Engineer: How does an antibody grip a helical surface where aromatic and aliphatic side chains lie among charges of both signs? The site belongs to a bacterial RNA polymerase sigma factor.

Target: DDLTLQEALNGFLGMLGEEKRNIFLRRYWYLDSVAEIAKRFGVSQSKVKTTLFRIRKQLREYLRKEGYTV

Starting Fv: VH: DVQLQESGPSLVKPSQTLSLTCSVTGDSITRGYWSWIRKFPGNRLEYMGYVSGSGSTFYNPSLKSRISITRDTSKNQYYLDLNSVTTEDTATYYCANLDRGYWGQGTLVTVSA VL: DIVLTQSPATLSVTPGNSVSLSCRASQSVTFLLHWYQQKSHESPRLLIKFTSLLASGIPSRFSGSGSGTDFTLSINSVETEDFGMYFCQQSLGRLRTFGGGTKLEIK

Predicted starting complex, target first:
């Protein structure tokens, strides 16, 4: 069901700290560039890239455990 | 730019069916959740239901016996039918995609004899 | 139904001052709480998604905070264009619900 994946994503995002969640949502929900995110959050672009990479790894593992093909 | 625009009659008689169209430009209704919301006099907002990009629907249980939300993907439009209206259905009706923050301009529908 | 209770119902403020608007949910909605502004004769406008994520084009003087059942919309240094109605909305379940609104008006 199309709501089941959205519910899983919301569950995962709910476990993240707020700043990391908002970085992820800025990148993948609002499609902000890494540069725009870095400026908004007052961190380096390298920090944003590293943060997003780690979140994507965690999400992939979470979804795999929930039975999704990733 | 994404735009949603409601169209339909502004006056409906009691016991009739209220029928509205939402025309969507700038995005495809085959993705996401496309909703109807209404605002009563006195500023109370009520979520009526949605049709999804895959065609599934959800209706507010308070309206379930009277409401139908359908779509035509070739026209990129989706529709509200609300049967057996009464004067308590007088409201401004909005089409919306709440996830993206898209709202139509709203259309006042008055139910009056 | 998840009931969202907004307070105060009306908030009078002098431009330049800061305000906070409250939204309280009858059960936890996690972070799935959103804020809208609606001015007279206009459609609602998304301000904040997911508790604290500022929507595109919304000035940074708006911010959101909270979790679970207690949420706050803050407006730093209110401007004349900010007067109007503010609604919270939750999306935990398929049945979205809205708060009753807070009217922000000039003092």
């Amino acid at each position: 069901d199309d709501l089941t994946l959205q519910e899983a994503l919301n569950g995962f995002l709910g476990m993240l700290g707020e700043e990391k969640r908002n970085i992820f949502l800025r990148r993948y929900w609002y499609l902000d560039s890494v540069a725009e995110i870095a400026k908004r959050f007052g961190v380096s672009q390298s920090k944003v890239k590293t943060t997003l990479f780690r979140i994507r790894k965690q999400l992939r593992e979470y979804l795999r455990k929930e039975g999704y093909t990733v | 730019d994404v735009q949603l625009q409601e169209s339909g009659p502004s006056l409906v008689k009691p016991s009739q069916t209220l029928s509205l169209t939402c025309s969507v430009t700038g995005d495809s209704i085959t993705r996401g959740y496309w909703s109807w919301i209404r605002k009563f006099p006195g500023n109370r907002l009520e979520y009526m239901g949605y049709v999804s990009g895959s065609g599934s629907t959800f209706y507010n249980p308070s309206l379930k016996s009277r409401i139908s939300i359908t779509r035509d993907t070739s026209k990129n439009q989706y529709y509200l039918d609300l049967n057996s209206v009464t004067t308590e259905d007088t409201a401004t009706y909005y089409c919306a995609n709440l996830d993206r923050g898209y709202w139509g301009q709203g259309t006042l529908v008055t139910v009056s004899a | 139904d998840i009931v969202l209770t907004q307070s105060p119902a009306t908030l009078s403020v002098t431009p330049g001052n800061s305000v906070s608007l409250s939204c309280r949910a009858s059960q936890s909605v996690t972070f799935l709480l959103h804020w809208y502004q609606q001015k007279s004769h206009e459609s609602p406008r998304l301000l904040i998604k997911f508790t604290s994520l500022l929507a595109s084009g919304i000035p940074s003087r708006f911010s959101g905070s909270g979790s679970g059942t207690d949420f706050t919309l803050s407006i730093n240094s209110v401007e004349t264009e900010d007067f109007g109605m503010y609604f919270c909305q939750q999306s935990l379940g398929r049945l979205r619900t809205f708060g009753g609104g807070t009217k922000l008006e000039i003092k």

Analyst: All structures and binding effects here are computed, and would take experiments to confirm. Numbering runs sequentially along each chain.

Engineer: What about light-chain Thr30Ser with Ser56Tyr? Neither original residue steadily touches the target.

Analyst: Predicted binding is improved, making this variant the incumbent. Ser30 grazes target Gly14, and Tyr56 brushes target Arg26 and Asp32. Either mutation could be responsible.

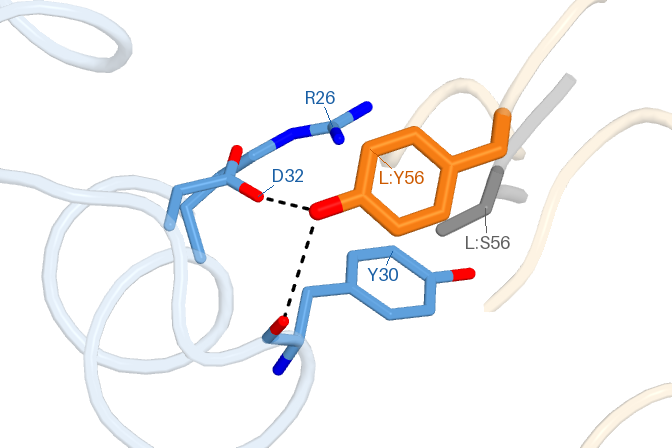
Light-chain Ser56Tyr near target Arg26, Tyr30 and Asp32, with the old side chain gray, the new orange and the target blue. Dashes in these pictures mark polar contacts in a single prediction; a bond that most other predictions lack is treated as absent in the text.

Engineer: And light-chain Lys49Tyr with Tyr56Gln? Framework Lys49 skims target Trp29 and Tyr30, while Tyr56 has those faint contacts.

Analyst: A large predicted loss follows, with no reliable binding geometry. Tyr49 might crowd the target's aromatics, but neither mutation is isolated.

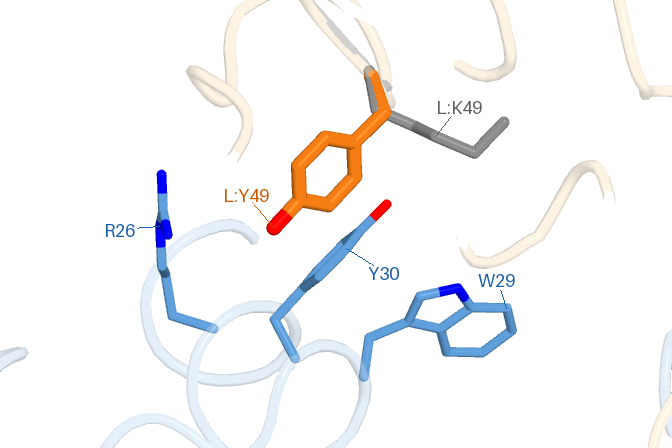
Light-chain Lys49Tyr near target Arg26, Trp29 and Tyr30.

Engineer: Light-chain Ser30, in CDR-L1, grazes target Gly14. What does Ser30Gly do?

Analyst: Predicted binding is sharply reduced. The contact disappears, and glycine may make the loop too flexible.

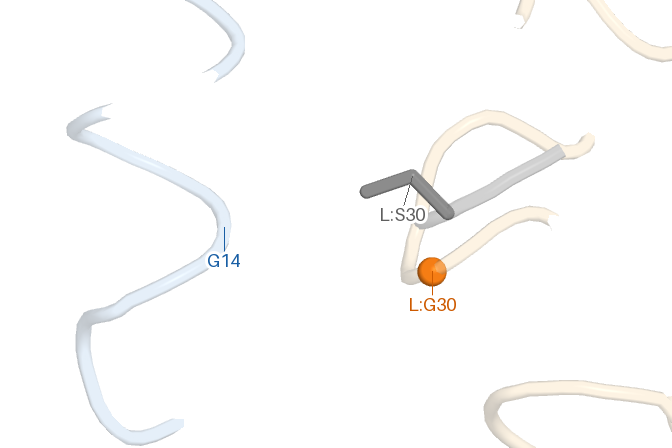
Light-chain Ser30Gly near target Gly14.

Engineer: How about light-chain Ala55His with Leu95Pro? Ala55 lightly touches target Arg26 and Tyr30; Leu95 has no lasting contact.

Analyst: The predicted effect is positive, and both are kept. His55, in CDR-L2, hydrogen-bonds to and rests against target Tyr30, though light-chain Leu53 loses target Arg26. Pro95 remains unengaged. The polar ring plausibly suits tyrosine, but proline could also contribute.

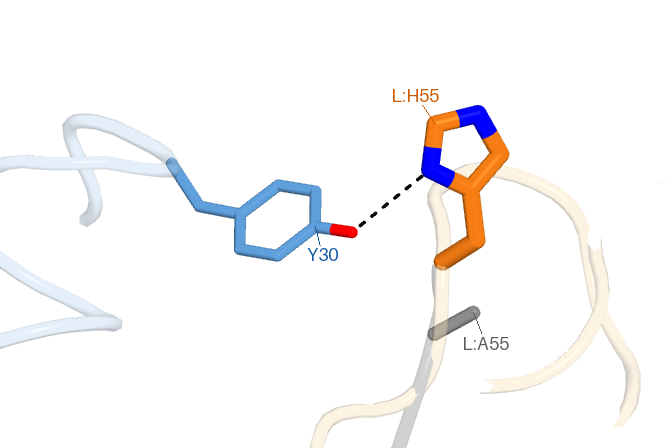
Light-chain Ala55His near target Tyr30.

Engineer: And light-chain Gly93Arg, at a CDR-L3 position without steady contact?

Analyst: Predicted binding is essentially unchanged, so the incumbent stays. Arginine finds no stable partner either.

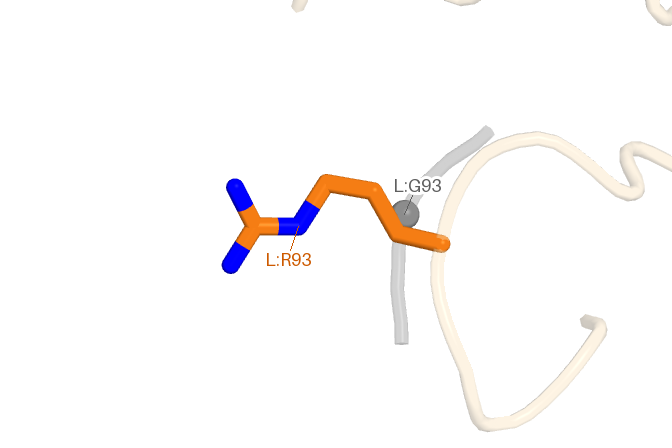
Light-chain Gly93Arg, with no target residue close enough to draw.

Engineer: Light-chain Phe31 lies against target Asn10, Leu13, Gly14 and Arg21. What happens with Phe31Ile?

Analyst: The predicted effect is strongly negative, and the antibody's placement becomes uncertain. A flat ring probably covers the helix around that glycine better than a shorter, branched side chain.

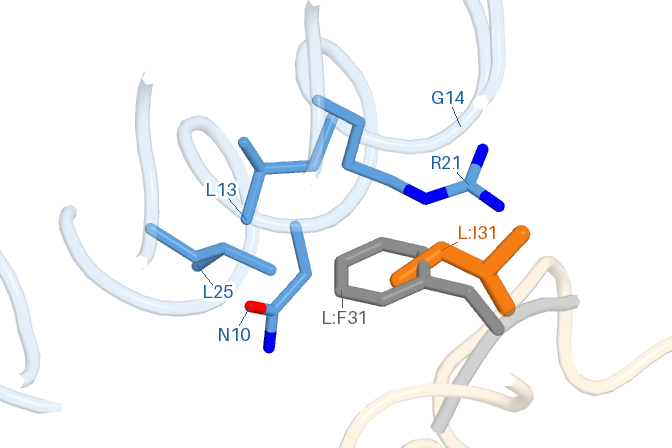
Light-chain Phe31Ile near target Asn10, Leu13, Gly14, Arg21 and Leu25.

Engineer: What about light-chain Leu54Ser? The leucine's backbone hydrogen-bonds to target Arg26.

Analyst: It brings a predicted gain and joins the incumbent. The same bond persists, so contacts don't explain the result. Serine may suit the loop or solvent better.

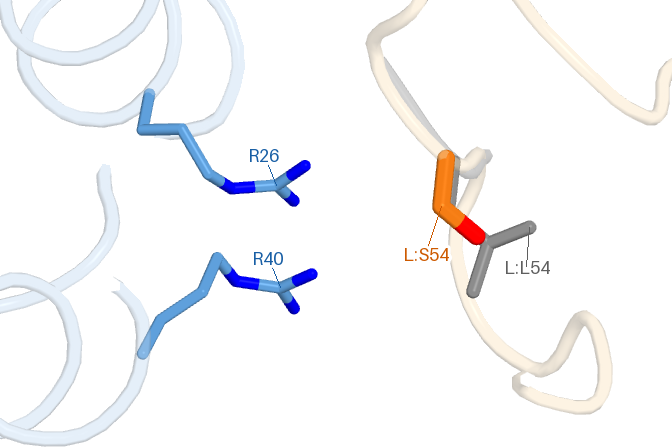
Light-chain Leu54Ser near target Arg26 and Arg40.

Engineer: And light-chain Lys49Val with Thr51His? Lys49 now leans on target Trp29, and Thr51 just reaches target Glu18.

Analyst: Predicted binding is greatly reduced. Val49 meets target Tyr30 instead, while His51 touches target Glu18 and hydrogen-bonds to Arg21. Losing lysine's long reach to the tryptophan may outweigh these additions, though either mutation could be the cause.

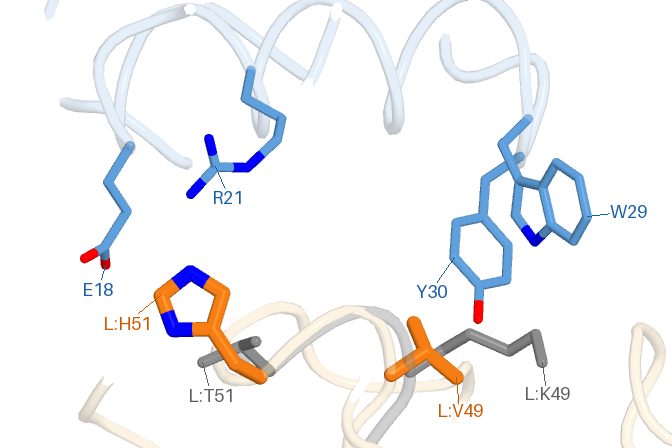
Light-chain Lys49Val and Thr51His near target Glu18, Arg21, Trp29 and Tyr30.

Engineer: Light-chain Ser52 hydrogen-bonds to target Glu18 and Asn22. How does Ser52Asp fare?

Analyst: The predicted loss is large. Asp52 keeps the asparagine bond but puts negative charge beside the glutamate, probably repelling it. Light-chain His55 also loses its packing against target Tyr30.

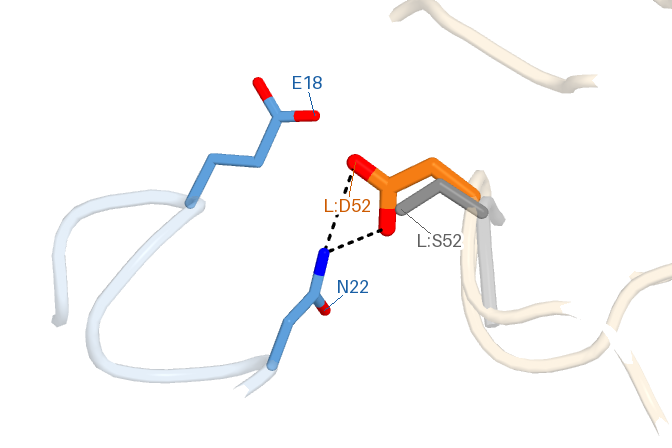
Light-chain Ser52Asp near target Glu18 and Asn22.

Engineer: What of light-chain Thr51Arg with Leu53Asn? Thr51 skims target Glu18, while Leu53 contacts target Asn22, Leu25, Tyr30 and, once again, Arg26.

Analyst: The predicted effect is negative. Arg51 forms a salt bridge with target Glu18 but approaches positively charged Arg21. Asn53 touches and hydrogen-bonds to target Asn22 alone. Repulsion, lost hydrophobic packing or both may be responsible.

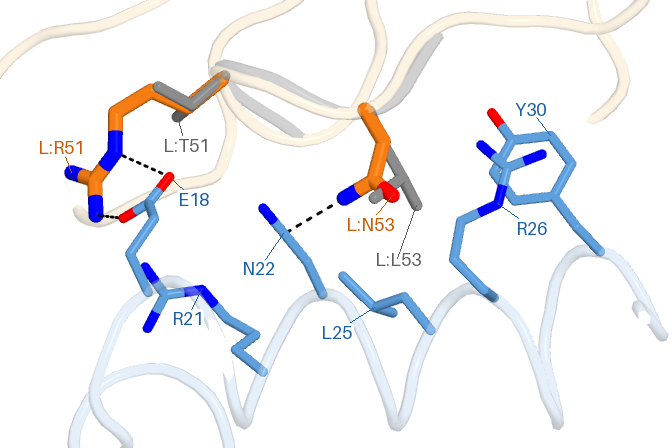
Light-chain Leu53Asn and Thr51Arg near target Glu18, Arg21, Asn22, Leu25, Arg26 and Tyr30.

Engineer: And heavy-chain Tyr33His with light-chain Leu53Arg? Tyr33 brushes target Asp2, Leu3 and Gln6; Leu53 occupies the patch just described.

Analyst: Predicted binding is much reduced, and no dependable pose emerges. Arginine may fit poorly beside target Leu25 and Arg26, although the histidine's share is unknown.

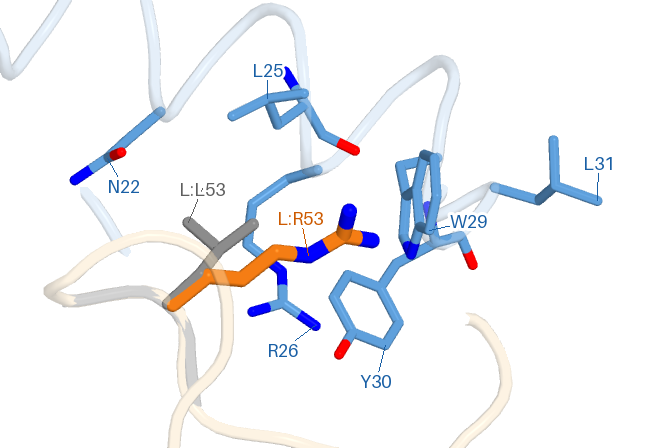
Light-chain Leu53Arg, overlaid on the earlier pose, near target Asn22, Leu25, Arg26 and Tyr30.

Engineer: How about heavy-chain Ser54Asn with light-chain Tyr56Val? That serine grazes target Asp2. Tyr56 now rests on target Tyr30 and hydrogen-bonds to its backbone.

Analyst: Predicted binding is about unchanged, and neither is adopted. Asn54 still grazes the aspartate. Val56 keeps the packing without the hydrogen bond, suggesting that bond is dispensable.

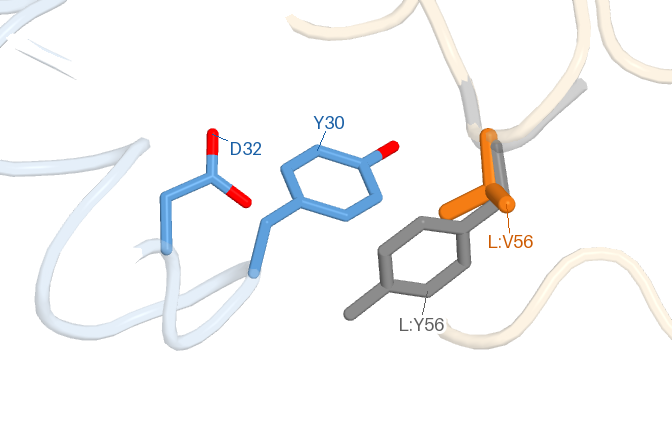
Light-chain Tyr56Val near target Tyr30 and Asp32.

Engineer: Suppose heavy-chain Ser54Thr, beside target Asp2, accompanies light-chain Leu53Arg, at the patch around target Leu25?

Analyst: That gives a large predicted loss, with no trustworthy placement. Both variants carrying Leu53Arg behave alike, which implicates the arginine without isolating it.

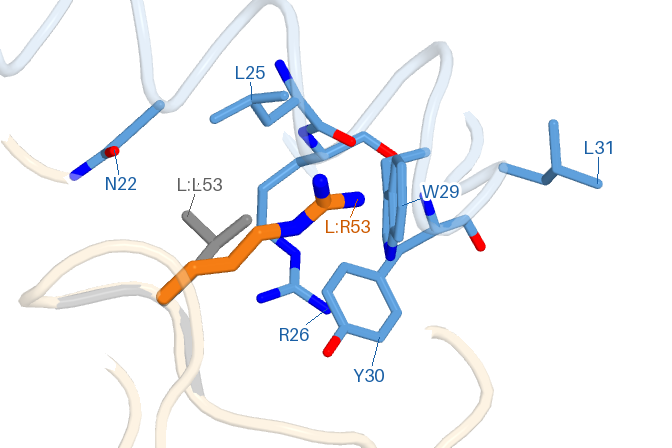
Light-chain Leu53Arg in this variant, superimposed on the earlier pose, near target Asn22, Leu25, Arg26 and Tyr30.

Engineer: Heavy-chain Asp99, in CDR-H3, sits against target Trp29. What does Asp99Val do?

Analyst: Predicted binding is reduced. Valine still meets the tryptophan, but light-chain Lys49 no longer does. Perhaps the aspartate's charge helps position that lysine.

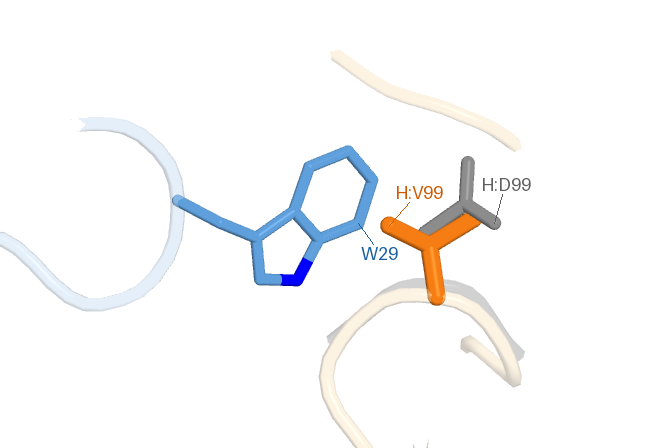
Heavy-chain Asp99Val near target Trp29.

Engineer: And heavy-chain Tyr50Leu with light-chain Leu32Pro? Tyr50 lacks steady contact, while Leu32 presses against target Asn10.

Analyst: The predicted effect is negative. Pro32 only skims the asparagine, although light-chain Phe31 gains target Leu25 and light-chain Arg94 forms a salt bridge with target Glu7. Proline may distort CDR-L1, or the tyrosine may provide structural support.

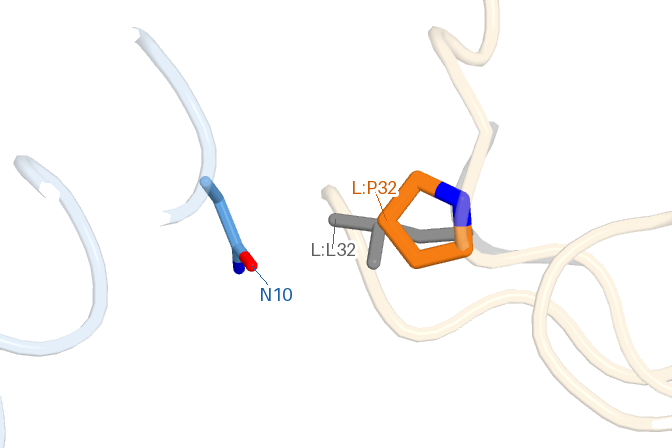
Light-chain Leu32Pro near target Asn10.

Engineer: Which design is best overall?

Analyst: The incumbent carrying light-chain Thr30Ser, Leu54Ser, Ala55His, Ser56Tyr and Leu95Pro. It shows a large predicted gain over the start, with a confidently modelled interface.

Final Fv: VH: DVQLQESGPSLVKPSQTLSLTCSVTGDSITRGYWSWIRKFPGNRLEYMGYVSGSGSTFYNPSLKSRISITRDTSKNQYYLDLNSVTTEDTATYYCANLDRGYWGQGTLVTVSA VL: DIVLTQSPATLSVTPGNSVSLSCRASQSVSFLLHWYQQKSHESPRLLIKFTSLSHYGIPSRFSGSGSGTDFTLSINSVETEDFGMYFCQQSLGRPRTFGGGTKLEIK

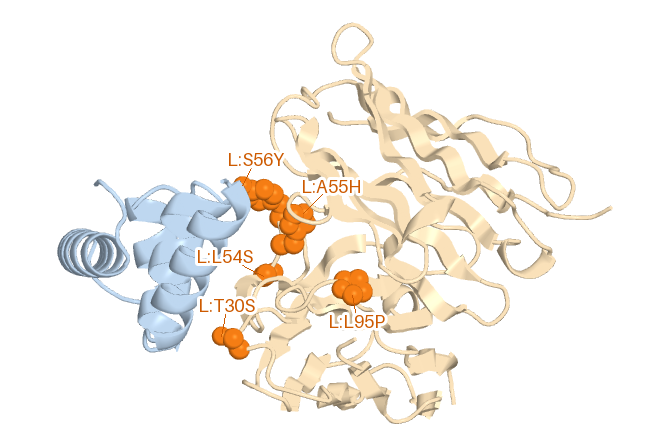
The final complex, with the target pale blue, the binder pale orange and side chains differing from the start as orange spheres.

Engineer: What does this target want from a binder?

Analyst: The predictions favor a mainly light-chain interface. That chain supplies aromatic Phe31 over target Leu13 and Gly14, Leu32 against target Asn10, and hydrophobic Phe50 and Leu53 across target Leu25, Trp29 and Tyr30. Its small, neutral Ser52 bonds to target Glu18 and Asn22, and its Ser54 backbone to target Arg26.

Target Tyr30 appears to suit a polar ring at light-chain position 55 and either tyrosine or valine at 56. Target Trp29 seems best served by light-chain Lys49 and heavy-chain Asp99 together.

The predictions argue against disturbing that pair and, on the light chain, against glycine at 30, isoleucine at 31 and negative charge at 52. Less certainly, because those mutations come in pairs, they disfavor light-chain proline at 32, histidine or arginine at 51, and polar or charged residues at 53.